The target is a DUF2726 domain-containing protein from Burkholderia.

Target sequence: MKQVFNSEREFNIYQVVVQLCPNHLVFPNCALQSIMSYDRLKELVDQDDFGYYLRASVDIVVVSSTTYLPMLAIEVDSPWHDTDRQQVRDERKDRLFSTAGIPFLRLRPLGRPTPEVVRAEVASHIAELVSALRSDIPGYDQAQGLLRDLAEPNN

Starting minibinder sequence: HSESEEIRERLRQRIQELEEQIQDPDSNMTPREVIKKLSNLIPELARNGFPELALEAFDILLDYLKESQ

In silico complex, binder last:
Amino acid sequence: MKQVFNSEREFNIYQVVVQLCPNHLVFPNCALQSIMSYDRLKELVDQDDFGYYLRASVDIVVVSSTTYLPMLAIEVDSPWHDTDRQQVRDERKDRLFSTAGIPFLRLRPLGRPTPEVVRAEVASHIAELVSALRSDIPGYDQAQGLLRDLAEPNN
Amino acid sequence: HSESEEIRERLRQRIQELEEQIQDPDSNMTPREVIKKLSNLIPELARNGFPELALEAFDILLDYLKESQ
Repeated sequence: MKQVFNSEREFNIYQVVVQLCPNHLVFPNCALQSIMSYDRLKELVDQDDFGYYLRASVDIVVVSSTTYLPMLAIEVDSPWHDTDRQQVRDERKDRLFSTAGIPFLRLRPLGRPTPEVVRAEVASHIAELVSALRSDIPGYDQAQGLLRDLAEPNN
Repeated sequence: HSESEEIRERLRQRIQELEEQIQDPDSNMTPREVIKKLSNLIPELARNGFPELALEAFDILLDYLKESQ
């Protein structure tokens, strides 16, 4: 067996997401093959992106408790994220989530903020992402539920 | 008082001005514009050393989301 979270920061953000999305299922360290259709991706992306899809994972996924579809994926970037190799992998991952129609949020590293500040930053990024979604994408109505959950006083 | 206190007070005044614009019916701000301005401001305040102001801006966002429900 091995550790599910690679860092304390990743675990803290996971806990914040669970608190912000209390009516949803939240999974850590999710393989892309678990949330994106193999046959659809094979048709839609080039061979290099497909190879990456077969090997890659995402740090956190929020899943609807009624449809069991992924509603939001979250990547927690490490301090070493600004390398050229990481930029290529980032662009590939961004294309895969866009092709799969899964809203994708990339959180940049912060210093050592308090839990309240982490919550405010994560919540603000979720709100911005969801508010910018086009109404014609798959899962738009499900994603709007996240805005309602953010507004709930007892999260 | 210090220079950082002057910067902090100026930033707080700008947050209050944004809150007034959000509440002003003549401003015609859309929900998307309101959320975008607040959600960009919150992380920027935290990263630049003003976490208390980030929390103030976050409270404004939460109040706005509650009213829009």

All structures and binding effects described here are computed predictions, not experimental measurements.

## Phe58 to Gln

Does the Phe58 to Gln variant bind the target less well than the starting design, our first baseline?

Yes, far less well, by prediction. Phe58, on binder helix 3, rests against target Ala120 and Ala123, and the variant has no reliable placement. These small alanines probably leave room for a broad, nonpolar ring that a flexible, polar glutamine cannot replace.

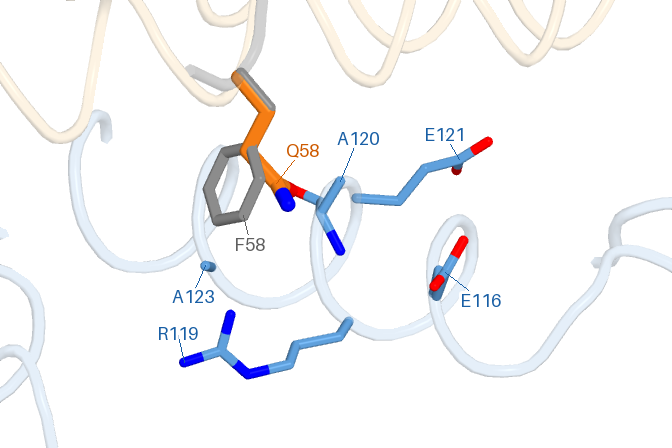
Phe58 to Gln overlaid on the baseline pose near target Ala120 and Ala123, with the old side chain gray, the new one orange and target residues blue. Each close-up shows one of several predicted models, with close polar atoms joined by dashes; some don't hold up in repeat predictions, and the text doesn't count them.

## Leu61 to Pro

A quick check on Leu61 to Pro: gain, loss, or wash?

A large predicted loss. Leu61, on binder helix 3, lies against target Ser124, and no dependable complex emerges with proline. Proline lacks the backbone NH that helical hydrogen bonding needs, so it may distort the helix as well as remove the contact.

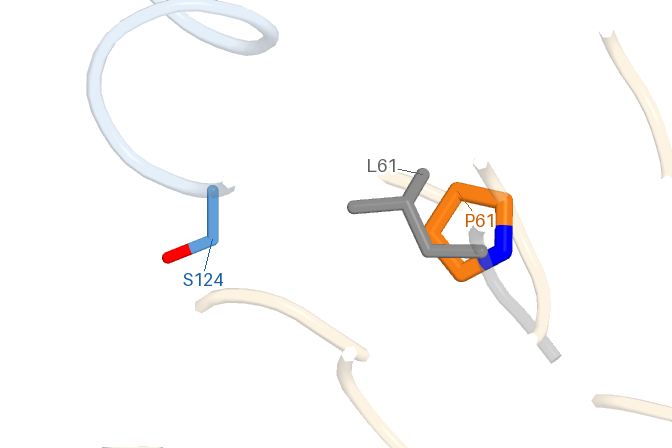
Leu61 to Pro overlaid on the baseline pose beside target Ser124.

## Arg32 to His and Ser39 to Arg

Are Arg32 to His and Ser39 to Arg together likely to strengthen binding?

No, they are predicted to weaken it greatly. On binder helix 2, Arg32 meets target Ala132 and Ser39 meets target Ser124. The variant's position is uncertain. Histidine may lack reach, or the new arginine may crowd the target helix, but the two effects cannot be separated.

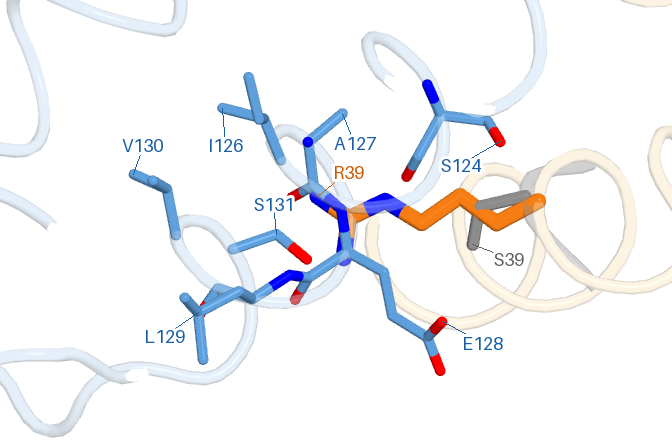
Ser39 to Arg overlaid on the baseline pose near target Ser124, Ala127 and Glu128.

## Ile35 to Asn

Does Ile35 to Asn strengthen binding to the target?

No, predicted binding gets much weaker. Ile35, on binder helix 2, covers target Ala127 and Ser131, and the variant finds no convincing fit. Burying asparagine's amide here probably costs hydrogen bonds to water that this patch cannot repay.

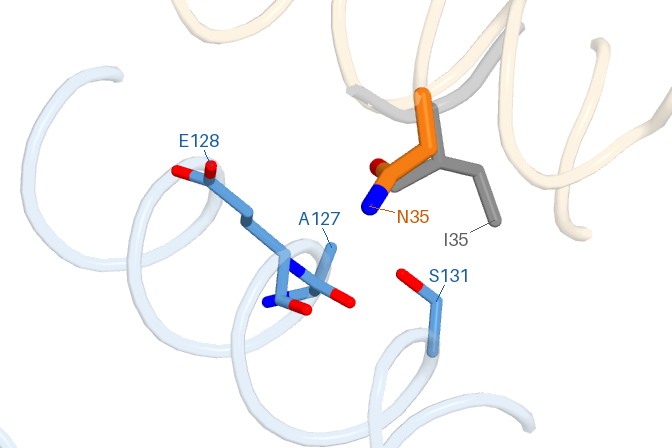
Ile35 to Asn overlaid on the baseline pose near target Ala127, Glu128 and Ser131.

## Ser39 to Pro

Would the Ser39 to Pro variant outcompete the baseline for the target?

No, it is expected to lose by a wide margin. Binder Ser39 sits against target Ser124, and with proline the binder cannot be placed reliably. A likely cause is a kink in helix 2, just where it crosses the target.

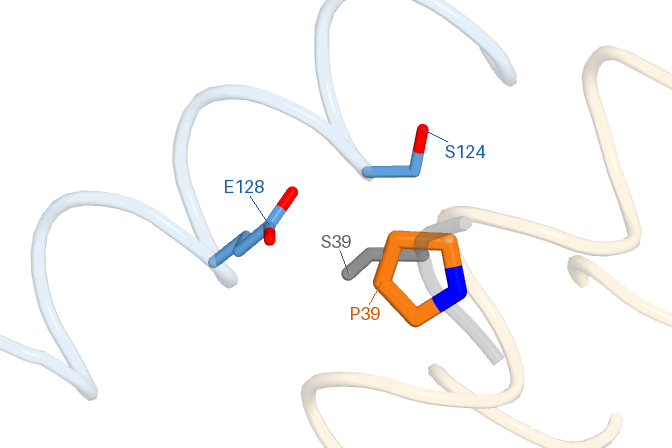
Ser39 to Pro overlaid on the baseline pose near target Ser124 and Glu128.

## Phe58 to Tyr

What is the predicted binding consequence of Phe58 to Tyr?

Decline, and a steep one. The binder adopts a different pose: its ring leaves target Ala120 and Ala123 for Leu25 and Phe27, with a hydrogen bond to the backbone of target Val26. Tyrosine adds only a hydroxyl, which suggests that the original site has no room or partner for a polar group.

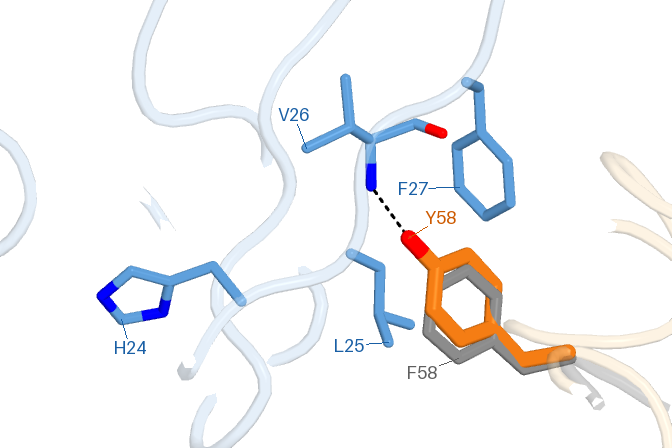
Phe58 to Tyr near target Leu25, Val26 and Phe27, with the old binder overlaid on the new pose.

## Leu55 to Arg

Does the Leu55 to Arg variant bind less well than the baseline?

Yes, its modelled binding is far poorer. Leu55, on binder helix 3, nestles against target Glu116 and Val117. Arginine could in principle pair with the glutamate, yet no trustworthy pose results. Nonpolar cover for the valine seems to matter more.

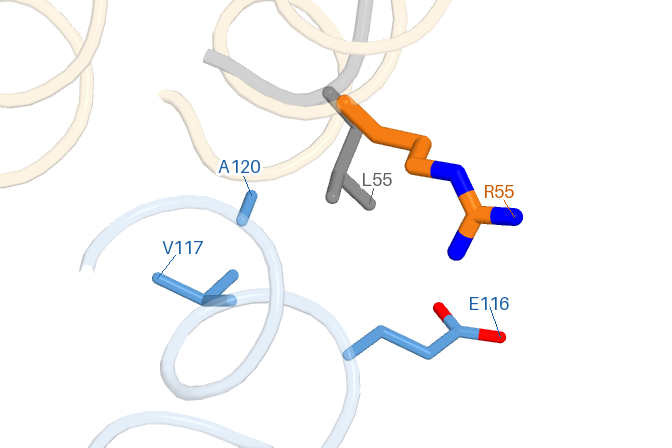
Leu55 to Arg overlaid on the baseline pose near target Glu116, Val117 and Ala120.

## Arg32 to Phe

Is Arg32 to Phe a gain, a loss, or a wash?

A heavy loss, as computed. Binder Arg32 leans on target Ala132, and the variant has no well-defined docking position. This spot may prefer a flexible, charged side chain to a ring, which would also fit the earlier variant containing His32.

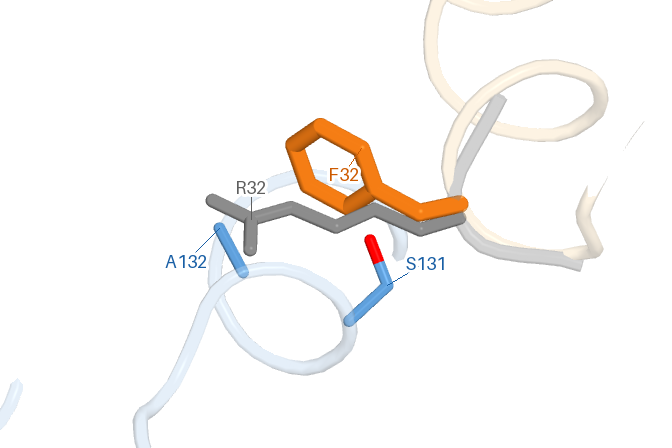
Arg32 to Phe overlaid on the baseline pose near target Ser131 and Ala132.

## Lys66 to Tyr

Is Lys66 to Tyr likely to strengthen binding?

No, the prediction is much weaker binding. Lys66, late in binder helix 3, touches target Ala151, and tyrosine leaves the binding mode unresolved. A rigid ring may fit less easily, though the contact alone does not explain so large an effect.

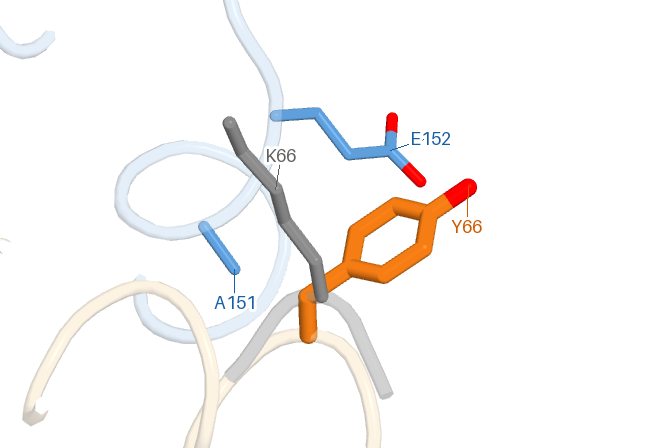
Lys66 to Tyr near target Ala151 and Glu152.

## Pro51 to Asp

Does Pro51 to Asp strengthen the binder's hold on the target?

Yes, it strengthens predicted binding. Pro51, at the start of binder helix 3, only grazes target Val117, whereas Asp51 settles against it. Aspartate is no natural partner for valine, but it suits a helix's first turn and may help this end seat closer. Asp51 joins the baseline.

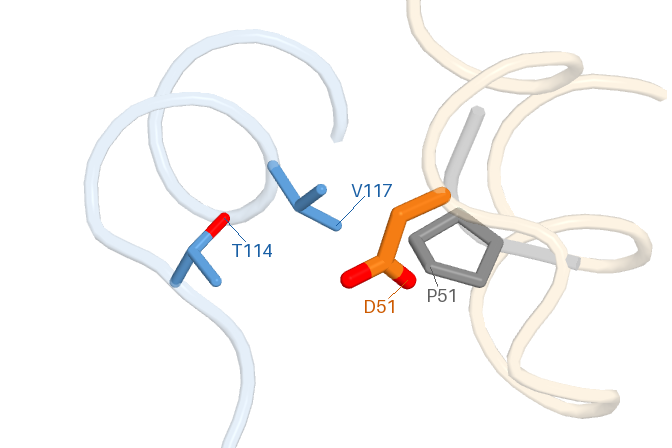
Pro51 to Asp near target Thr114 and Val117.

## Pro43 to Thr

Would the Pro43 to Thr variant outcompete the new baseline?

Yes, it is predicted to. Pro43, in binder helix 2, only brushes target Ser124 and His125 in this baseline, while Thr43 makes firmer contact with His125. Binder Ile35 also reaches target Glu128, although Ile42 loses target Ser124. Removing a mid-helix proline plausibly lets the helix lie better along the target. Thr43 is kept alongside Asp51.

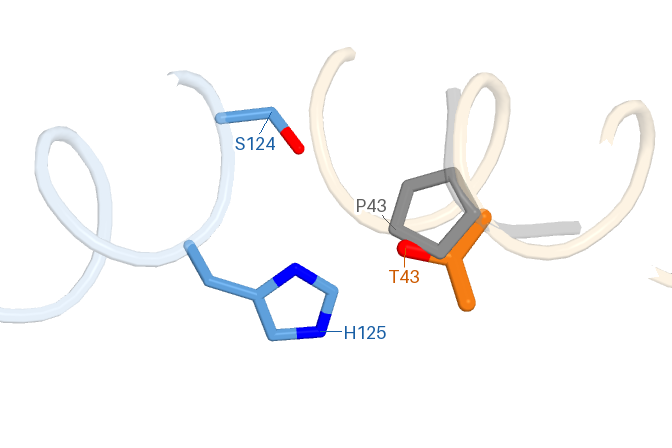
Pro43 to Thr near target Ser124 and His125.

## Leu62 to Gln

What effect is Leu62 to Gln predicted to have on binding?

None, or nearly so. Leu62, on binder helix 3, hardly reaches target Leu150, whereas glutamine hydrogen-bonds to the backbone of target Leu150 and Glu152. Binder Ile42 regains target Ser124, Thr43 hydrogen-bonds to target His125, and Leu65 meets target Leu150. The cost of taking polar groups out of water may cancel these additions. The baseline keeps Leu62.

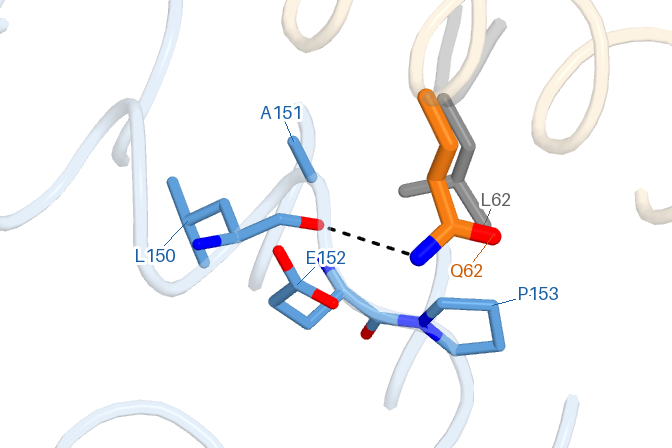
Leu62 to Gln near target Leu150, Ala151 and Glu152.

## Leu65 to Pro

Does the Leu65 to Pro variant bind less well than the baseline?

Yes, far less well in the prediction. Binder Leu65 lightly touches target Ala127, Leu147, Leu150 and Ala151, while proline makes no lasting contact. Binder Lys66 picks up target Leu147, but Thr43 loses target His125 and Gln69 loses target Arg148. Such scattered changes suggest that proline disturbs the end of helix 3 and shifts the wider fit.

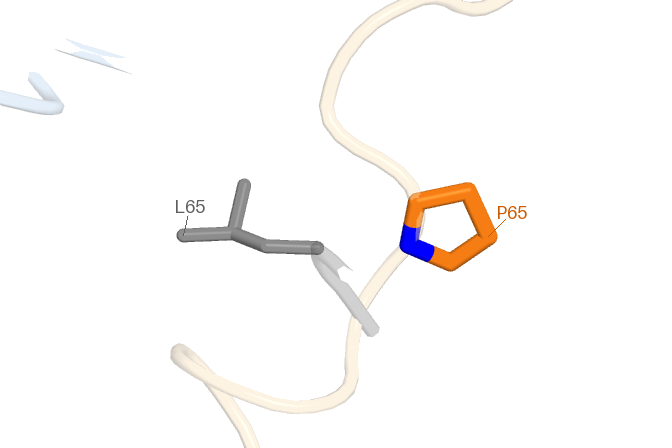
Leu65 to Pro, with the old binder overlaid on the new pose and no target residue near enough to draw.

## Arg47 to Asn and Leu55 to Phe

A quick check on Arg47 to Asn with Leu55 to Phe: gain, loss, or wash?

A large computed loss. Arg47, on binder helix 2, forms a salt bridge with target Glu121, hydrogen-bonds to the backbone of target Arg108 and Pro109, and lies against Leu110. Asparagine keeps only a faint touch on Leu110. Binder Phe55 retains leucine's contacts with target Glu116 and Val117, and Thr43 trades packing for a hydrogen bond with target His125. The missing arginine contacts are a plausible cause, but the bulkier ring could also contribute.

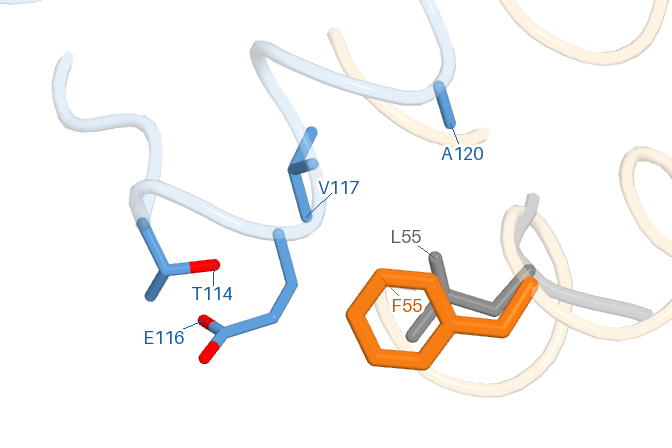
Leu55 to Phe near target Glu116, Val117 and Ala120.

## Ile42 to His

Is Ile42 to His likely to strengthen binding?

No, it is expected to weaken it severely. Ile42, on binder helix 2, presses against target Ala120, and the variant yields no reliable complex. A polar ring probably suits this alanine patch poorly, much as the polar replacements for Phe58 do.

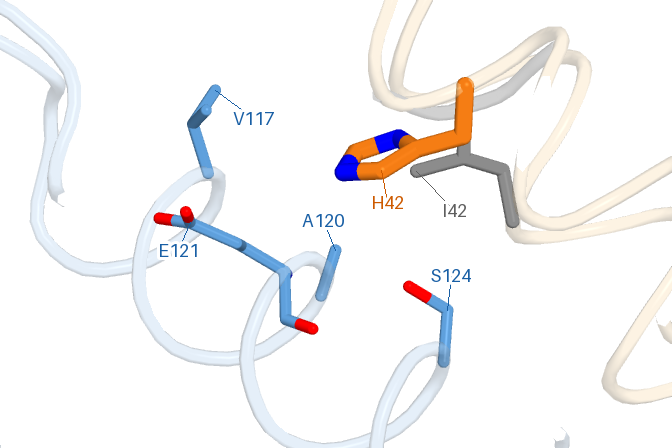
Ile42 to His near target Ala120, Glu121 and Ser124.

## Arg47 to Leu

Does Arg47 to Leu strengthen binding?

No, modelled binding gets weaker. Leucine keeps contact with target Leu110 but gives up the salt bridge to Glu121 and the backbone hydrogen bonds to Arg108 and Pro109. A new contact between binder Lys36 and target Glu128 does not compensate. Arginine's polar bonds appear to outweigh any repulsion from nearby target Arg108.

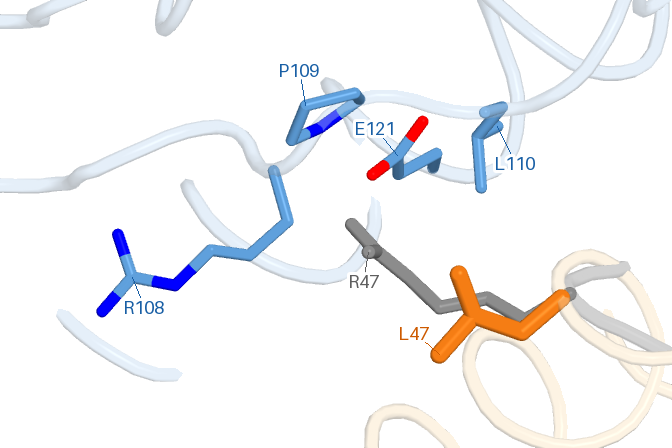
Arg47 to Leu near target Arg108, Pro109, Leu110 and Glu121.

## Gln13 to Arg and Ser39 to Asp

Would a variant with Gln13 to Arg and Ser39 to Asp outcompete the baseline?

Yes, the prediction is that it would. Position 13, on binder helix 1, has no consistent target contact before or after. In this baseline, Ser39 touches and hydrogen-bonds to target Ser124 and Glu128. Asp39 touches both plus His125, hydrogen-bonding to Ser124 and to the side chain and backbone of His125.

The aspartate sits near the like charge of target Glu128, but binder Lys36 now forms a salt bridge with that glutamate, perhaps easing the repulsion. Binder Ile42 shifts from target Ala120 to Ser124. The contacts point toward Asp39, although neither edit is tested alone. Both are carried forward.

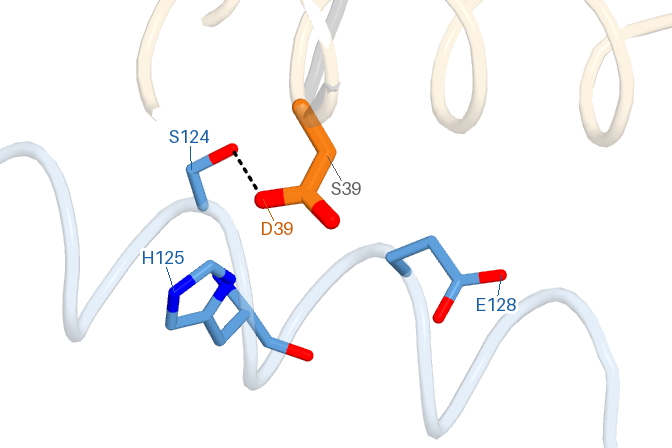
Ser39 to Asp near target Ser124, His125 and Glu128.

## The resulting design

Which design comes out best?

The one combining Gln13 to Arg, Ser39 to Asp, Pro43 to Thr and Pro51 to Asp. It is predicted to bind far better than the starting design, with a confidently modelled interface.

Final sequence: HSESEEIRERLRRRIQELEEQIQDPDSNMTPREVIKKLDNLITELARNGFDELALEAFDILLDYLKESQ

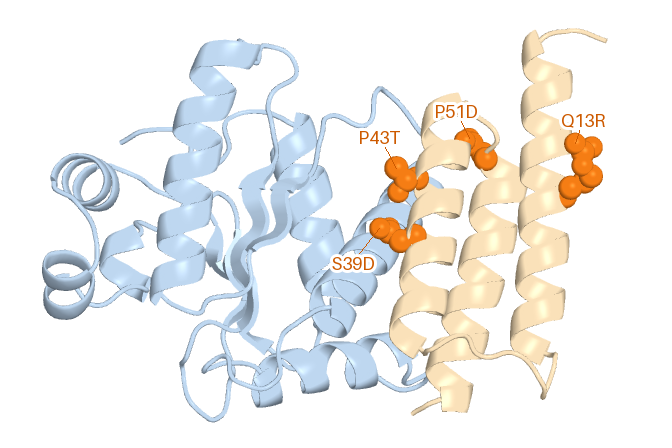
The final complex, with the target pale blue, the binder pale orange and side chains that differ from the start as orange spheres.

What does this target want from a binder?

The predictions favor nonpolar side chains from binder helices 2 and 3 over the target's small helical residues: Ile35 on Ala127 and Ser131, Phe58 on Ala120 and Ala123, and Ile42 and Leu61 on Ser124. Binder Leu55 extends this strip to target Glu116 and Val117.

Around it, they favor polar binder residues: Thr43 against target His125, Asp51 beside target Val117, and Asp39 (tested only with Arg13) bonding to target Ser124 and His125 while Lys36 pairs with target Glu128. Long, positive side chains are preferred at binder positions 32, 47 and 66, although Arg47 is not among the final design's clear contacts.

They disfavor proline within the contacting helices, polar groups in the nonpolar strip (even tyrosine's hydroxyl), and aromatic rings at binder positions 32 and 66. Extra hydrogen bonds alone, as with Gln62, need not improve predicted binding.